# Side-chain swaps in an antibody Fv against a nucleotidyltransferase domain protein

The target is a polymerase beta nucleotidyltransferase domain-containing protein from Actinomycetes.

Target sequence: MRTKEAVERLREIATGHDLRLVVLYGSRARGDAHTGSDWDIGYVPSTDVDHLSLLRDITEALTTDAVDVTDLSRASGLLRFRAASEGVVVWESTPGAFHDFAVAAALHWYDVEPTVRQAHDELLAGMS

Starting Fv, numbered sequentially along each chain: VH: EVKLVESGGGLVKPGGSLKLSCAASGFTFSYYYMSWVRQSPEKRLEWVAEVNPAGLRQYYPDTVTGRFTISRDNAKNILYLEMSSLRSEDTAMYYCTRRLNVVLDDDDGDYWGQGTLVTVSA VL: DILLTQSPASLSASVGETVTITCRASENIYDNLAWYQQKQGKSPQLLVYNANELAEGVPSRFSGSGSDTQFSLKINTLQPEDFGTYYCQHTPIGHRTFGGGTKLEIK

All structures and binding effects described here are computed predictions, and none has been measured.

## Variant 1

The first swap is heavy-chain p.Asp106Arg, in CDR-H3, where the aspartate only grazes target Arg11. The predicted effect is neutral, so the starting design remains the incumbent. The new arginine puts a positive charge near target Arg11. That should be repulsive, but two long, flexible side chains may have enough freedom to limit the cost.

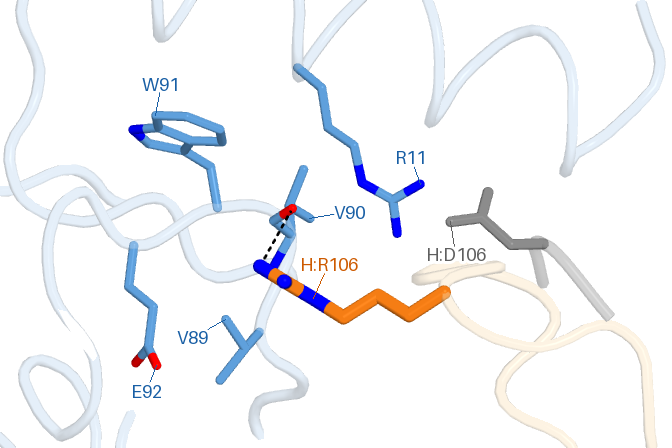
Heavy-chain p.Asp106Arg near target Arg11, with the old side chain in gray, the new one in orange and target residues in blue. The close-ups each come from a single predicted structure, whose polar contacts are dashed; the text follows the consensus of the predictions, so the two can differ.

## Variant 2

Heavy-chain p.Ala54Leu enlarges a CDR-H2 residue that lightly touches target Ala84 and Ala102. Predicted binding is essentially unchanged, and the swap is not kept. Leucine packs against target Ala102, and heavy-chain Leu56 gains contact with target Ser85. However, heavy-chain Asn52 loses its hydrogen bond to the target Ala84 backbone, so the gains and the loss may cancel.

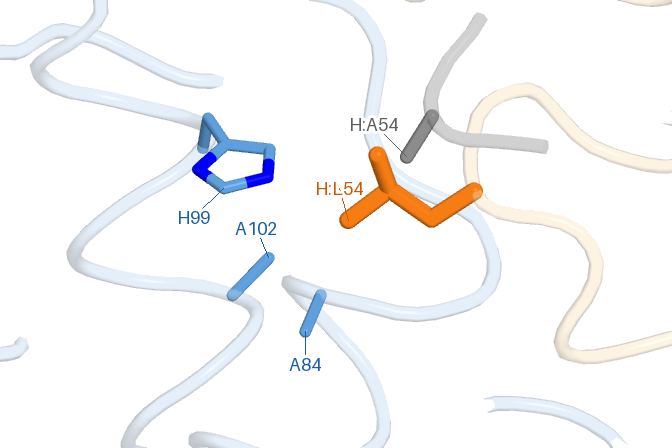
Heavy-chain p.Ala54Leu with target Ala84, His99 and Ala102.

## Variant 3

In CDR-L2, light-chain p.Asn52Asp puts a charge on a residue with no lasting target contact. The prediction is neutral, and the incumbent stays. The aspartate forms a salt bridge with target Arg2. In the starting design that arginine already pairs with light-chain Glu53, so a second acidic partner may have little to add.

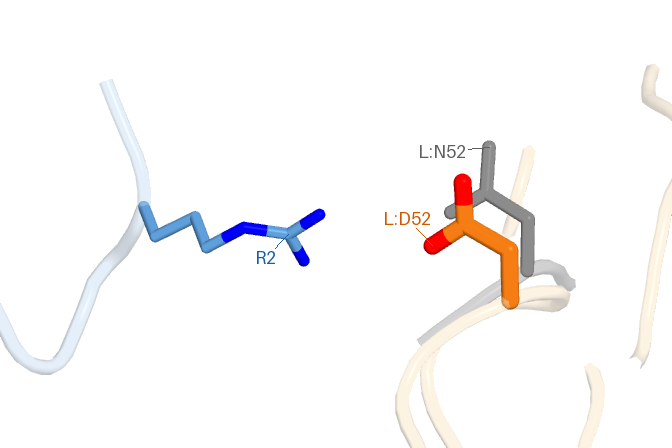
Light-chain p.Asn52Asp beside target Arg2.

## Variant 4

This variant combines heavy-chain p.Ala54Leu + p.Arg57Lys. The alanine brushes target Ala84 and Ala102, while the arginine has no consistent partner. Together the swaps have no appreciable predicted effect, and neither is retained. Leucine rests against target His99 and Ala102, and lysine finds no steady contact. Heavy-chain Asn52 again loses its bond to target Ala84, which may offset the extra packing.

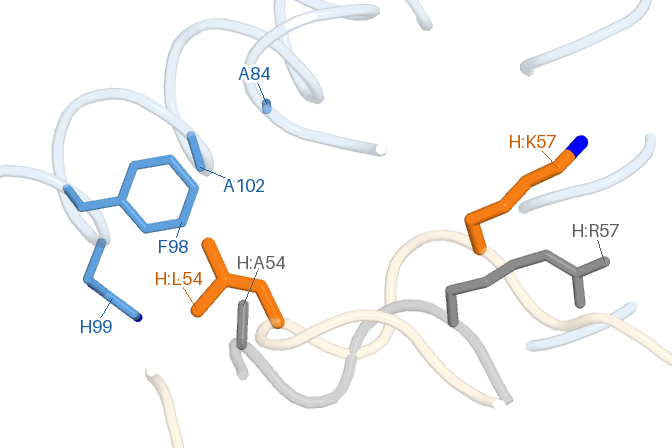
Heavy-chain p.Ala54Leu + p.Arg57Lys with target Ala84, Phe98, His99 and Ala102.

## Variant 5

Light-chain p.Pro92Tyr replaces a CDR-L3 proline that skims target Arg30, Gly31 and Asp32. The predicted effect is strongly negative, and the incumbent stands. No reliable binding pose emerges, so the tyrosine's contacts are unknown. Proline is compact and restricts the backbone, and a large aromatic replacement could either crowd the target or loosen the CDR's shape.

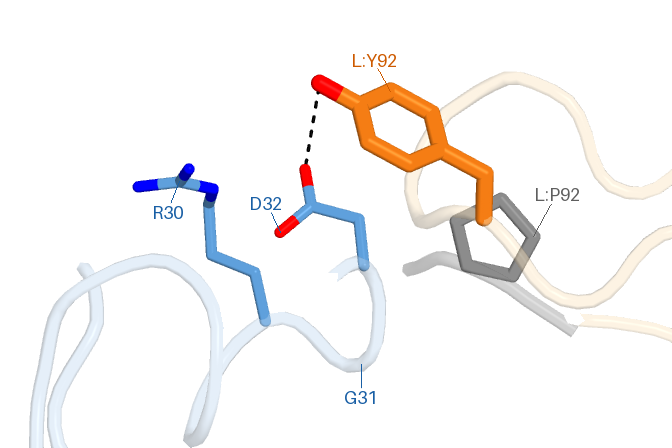
Light-chain p.Pro92Tyr with target Arg30, Gly31 and Asp32.

## Variant 6

Next comes heavy-chain p.Asp106Arg + light-chain p.Pro92Tyr. The aspartate has marginal contact with target Arg11, as does the proline with target Arg30 through Asp32. The pair has a negative predicted effect and is set aside. Neither new side chain can be placed with confidence. The single swaps point to tyrosine as the likely cause, though no contacts explain why the penalty is smaller here.

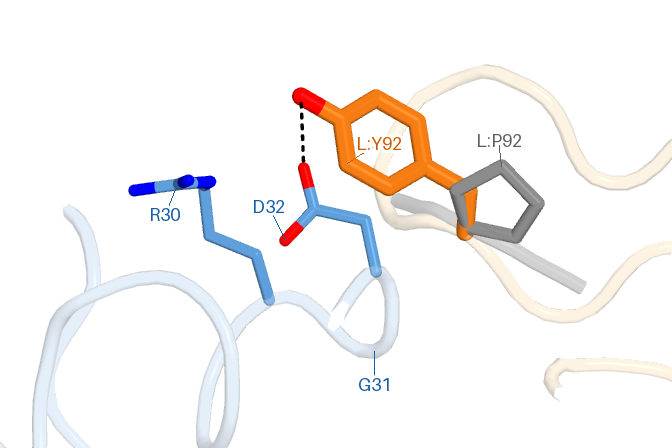
The light-chain p.Pro92Tyr site in this pair, with target Arg30, Gly31 and Asp32.

## Variant 7

Heavy-chain p.Arg57Lys now appears alone, replacing the CDR-H2 arginine that has no stable contact with the target. Its predicted effect is neutral, leaving the incumbent in place. Lysine just reaches target Ser85. Keeping the positive charge at a loosely engaged position probably changes little that matters to the interface.

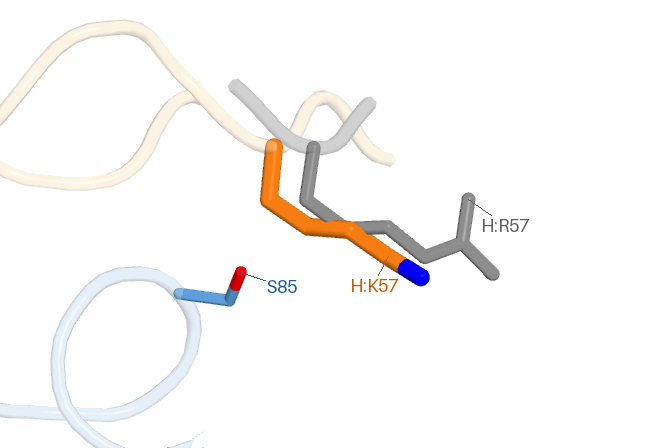
Heavy-chain p.Arg57Lys near target Ser85.

## Variant 8

Heavy-chain p.Tyr33Leu + light-chain p.Asn32Gln alters the first CDR of each chain. The tyrosine hydrogen-bonds to the backbone of target Ser85 and Glu86 and leans on Val88. The asparagine lies against target Asp32 and bonds to the Ala33 backbone.

The prediction is strongly negative, and both swaps are dropped. There is no dependable pose to inspect. Leucine lacks the aromatic ring, and glutamine's extra carbon may misplace its amide, but the two effects cannot be separated.

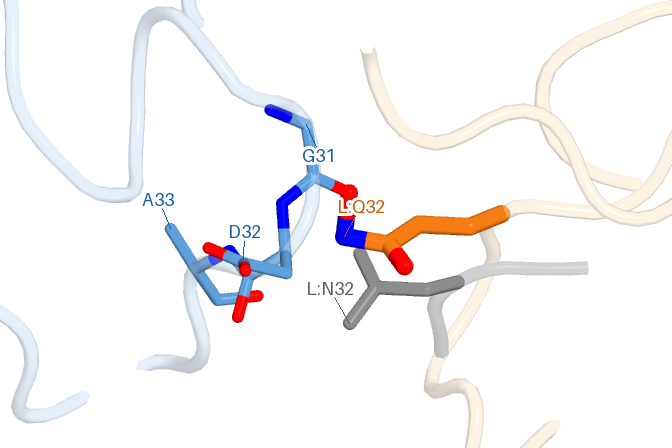
Light-chain p.Asn32Gln with target Gly31, Asp32 and Ala33.

## Variant 9

Two asparagines change in heavy-chain p.Asn52Arg + light-chain p.Asn32Asp. The first contacts target Ser85 and hydrogen-bonds to the backbone there and at Ala84. The second touches target Asp32 and bonds to the Ala33 backbone.

A large negative effect is predicted, so the incumbent holds. The pose is uncertain. Arginine may be too long for the heavy-chain site, while aspartate loses a hydrogen-bond donor and could repel target Asp32. Either swap, or both, could be responsible.

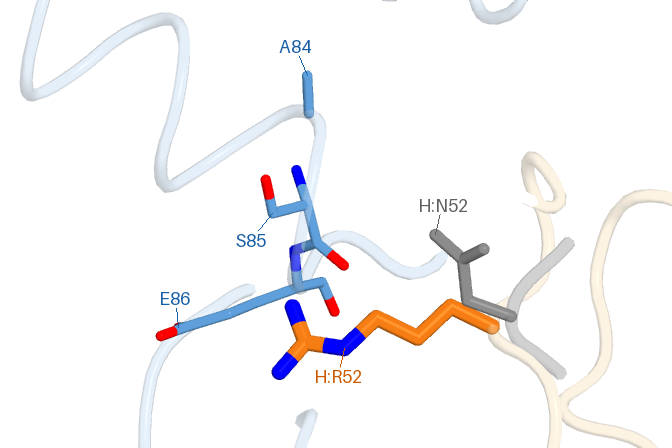
Heavy-chain p.Asn52Arg with target Ala84, Ser85 and Glu86.

## Variant 10

Heavy-chain p.Val102Gln replaces a CDR-H3 valine that sits against target Thr3. The predicted effect is negligible, and the valine stays. Glutamine makes only glancing contact with target Thr3 and Lys4. Because the packing can be weakened without an evident cost, it probably contributes little.

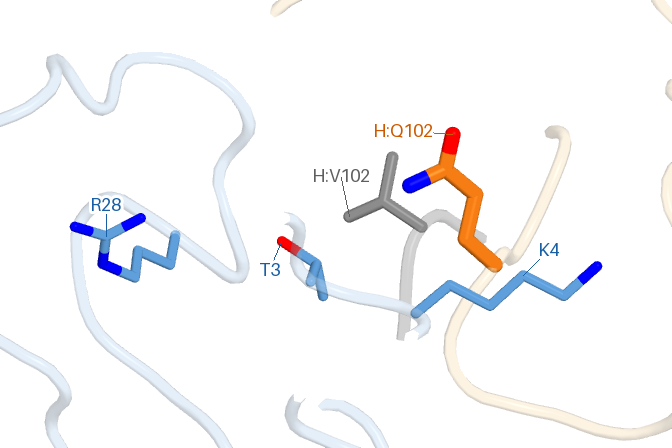
Heavy-chain p.Val102Gln with target Thr3, Lys4 and Arg28.

## Variant 11

Here the swaps are heavy-chain p.Tyr33Arg + light-chain p.Ile93Tyr. The original tyrosine meets target Val88 and bonds to the backbone of Ser85 and Glu86. The isoleucine packs against target Arg30, and their backbones share a hydrogen bond.

The predicted effect comes out negative, and neither swap advances. Without a trustworthy pose, the cause is open. Arginine may be a poor substitute for a ring beside a hydrophobic valine, or the bulkier light-chain residue may disturb the backbone pairing.

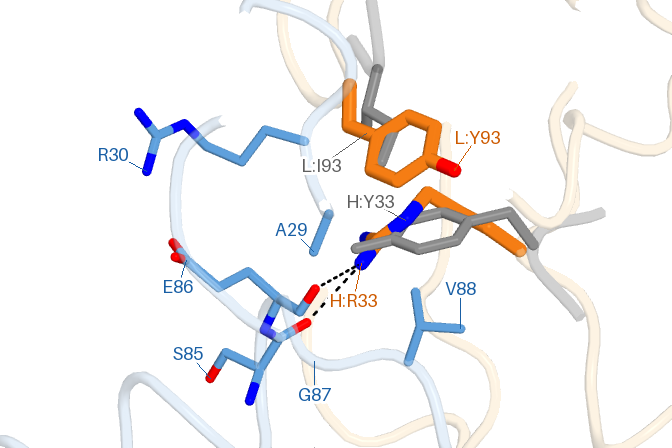
Heavy-chain p.Tyr33Arg + light-chain p.Ile93Tyr with target Arg30, Ser85, Glu86 and Val88.

## Variant 12

Heavy-chain p.Asp105Tyr + light-chain p.Pro92Ile changes two lightly engaged residues. The aspartate grazes target Lys4, and the proline skims target Arg30 through Asp32. This combination is negative in the prediction and is discarded. Its contacts cannot be assigned reliably. Every variant lacking this proline fares worse, which suggests that it shapes the loop, although the heavy-chain swap may contribute here.

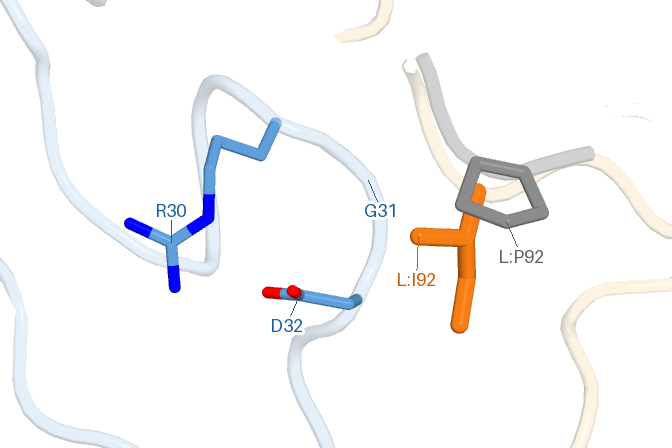
Light-chain p.Pro92Ile with target Arg30, Gly31 and Asp32.

## Variant 13

Heavy-chain p.Tyr33Phe removes only the hydroxyl from the tyrosine that contacts target Val88 and bonds to the backbone of Ser85 and Glu86. The predicted effect is positive, and this variant becomes the incumbent.

Phenylalanine gives up those hydrogen bonds and packs against target Glu86. The contacts alone do not explain the gain. A hydroxyl must shed water to enter an interface, and its bonds here may not have repaid that cost.

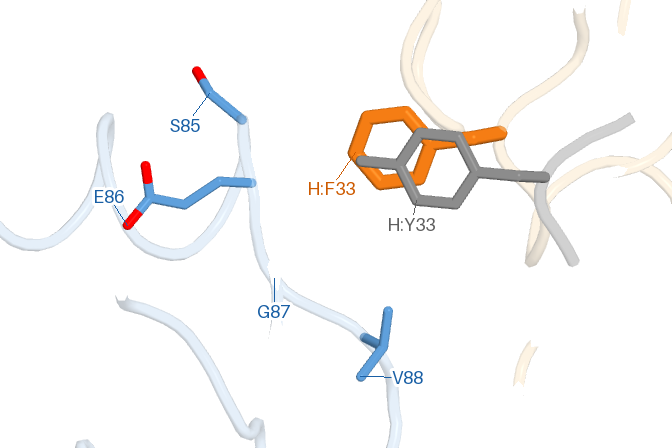
Heavy-chain p.Tyr33Phe with target Ser85, Glu86, Gly87 and Val88.

## Variant 14

Heavy-chain p.Asn101Trp + p.Asp106Arg changes CDR-H3 of the new incumbent, where the asparagine only brushes target Val88 and the aspartate has no steady partner. A positive effect is predicted, and both swaps are carried forward alongside heavy-chain Phe33.

Tryptophan spans target Thr3, Leu24, Ala29 and Val88, while arginine makes no persistent contact. Heavy-chain Val103 loses its packing against target Val7, and heavy-chain Asp105 no longer sits near the like-charged target Glu8. A broad ring covering a mostly nonpolar patch is the likeliest source of the gain, since the arginine swap was neutral earlier. Tryptophan is not introduced alone, however, so the credit belongs to the pair.

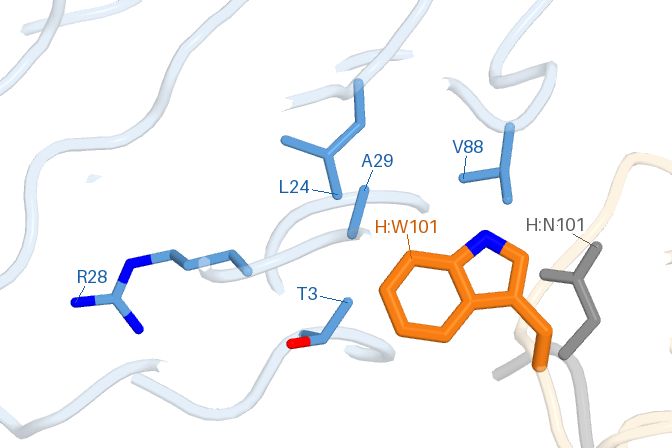
Heavy-chain p.Asn101Trp with target Thr3, Leu24, Ala29 and Val88.

## Variant 15

Heavy-chain p.Ala54Leu is now applied to the updated incumbent, whose alanine lightly touches target Ala102. The predicted effect is strongly negative, and alanine is kept.

Leucine presses against target Phe98 and His99. Meanwhile, heavy-chain Phe33 loses contact with target Val88, heavy-chain Pro53 parts from target Phe98, and heavy-chain Asn52 loses its bond to target Ala84. That bond also disappeared in the neutral leucine variants, so its loss alone is an unlikely explanation. The updated interface may leave less room, letting the same leucine push its neighbors off the target.

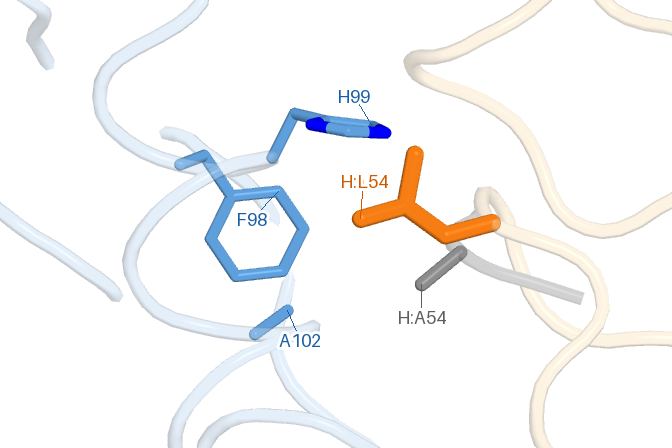
Heavy-chain p.Ala54Leu with target Phe98, His99 and Ala102.

## Variant 16

Heavy-chain p.Ala54Leu + p.Trp101Asn replaces the alanine bordering target Ala102 and the tryptophan covering target Thr3, Leu24, Ala29 and Val88. The result is a large negative predicted effect, and the incumbent is unchanged.

Leucine contacts target His99 and Ala102, while asparagine scarcely reaches target Val88. Heavy-chain Val103 regains target Val7, and light-chain Asn32 adds a bond to the target Gly31 backbone. Against that, heavy-chain Tyr31, Phe33 and Asn52 lose their respective interactions with target Val89, Val88 and Ala84. Removing tryptophan does not rescue the leucine variant, and both swaps may contribute to the decline.

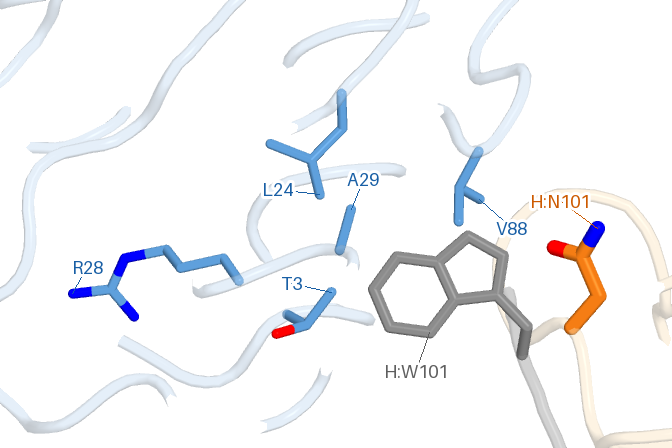
Heavy-chain p.Trp101Asn with target Thr3, Leu24, Ala29 and Val88.

## The resulting design

The best design is variant 14, which carries heavy-chain p.Tyr33Phe + p.Asn101Trp + p.Asp106Arg. Relative to the start, the predicted effect is strongly positive, and the interface is modelled with moderate confidence.

Final Fv: VH: EVKLVESGGGLVKPGGSLKLSCAASGFTFSYYFMSWVRQSPEKRLEWVAEVNPAGLRQYYPDTVTGRFTISRDNAKNILYLEMSSLRSEDTAMYYCTRRLWVVLDRDDGDYWGQGTLVTVSA VL: DILLTQSPASLSASVGETVTITCRASENIYDNLAWYQQKQGKSPQLLVYNANELAEGVPSRFSGSGSDTQFSLKINTLQPEDFGTYYCQHTPIGHRTFGGGTKLEIK

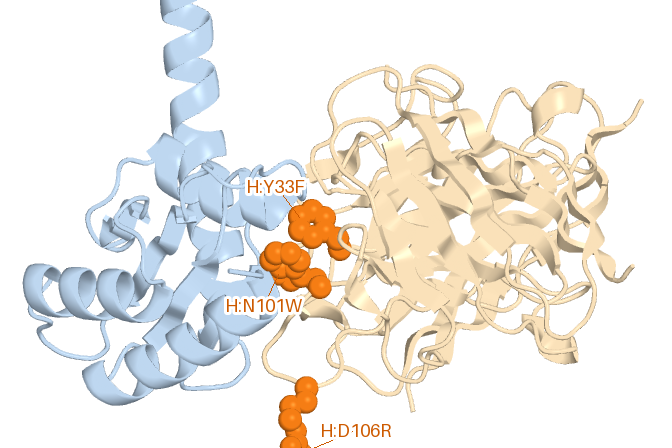
The whole final complex, with the target in pale blue, the binder in pale orange and the changed side chains as orange spheres.

## What this target wants from a binder

The predictions favor aromatic packing around target Val88. Phenylalanine suits heavy-chain position 33, against target Glu86 and Val88. Tryptophan appears to suit heavy-chain position 101, where it also covers target Thr3, Leu24 and Ala29. Nearby, heavy-chain Tyr31 and Leu104 lie along the target strand from Val89 to Glu92, though neither was varied.

Around this core, the favored design keeps short amides at heavy-chain Asn52 and light-chain Asn32, both bonded to target backbone. Light-chain Pro92 and Ile93 fit against target Arg30 through Asp32. Of these four residues, only the proline was swapped alone, so the case for keeping it is clearest. Untested salt bridges join heavy-chain Asp108 to target Lys4 and light-chain Glu53 to target Arg2.

The predictions argue against replacing that proline, and against leucine at heavy-chain position 54 once the aromatic core is in place. They also caution against nonaromatic residues at heavy-chain position 33, although these appeared only in pairs. Charge changes at the periphery bring little predicted benefit on their own, even when they add a salt bridge.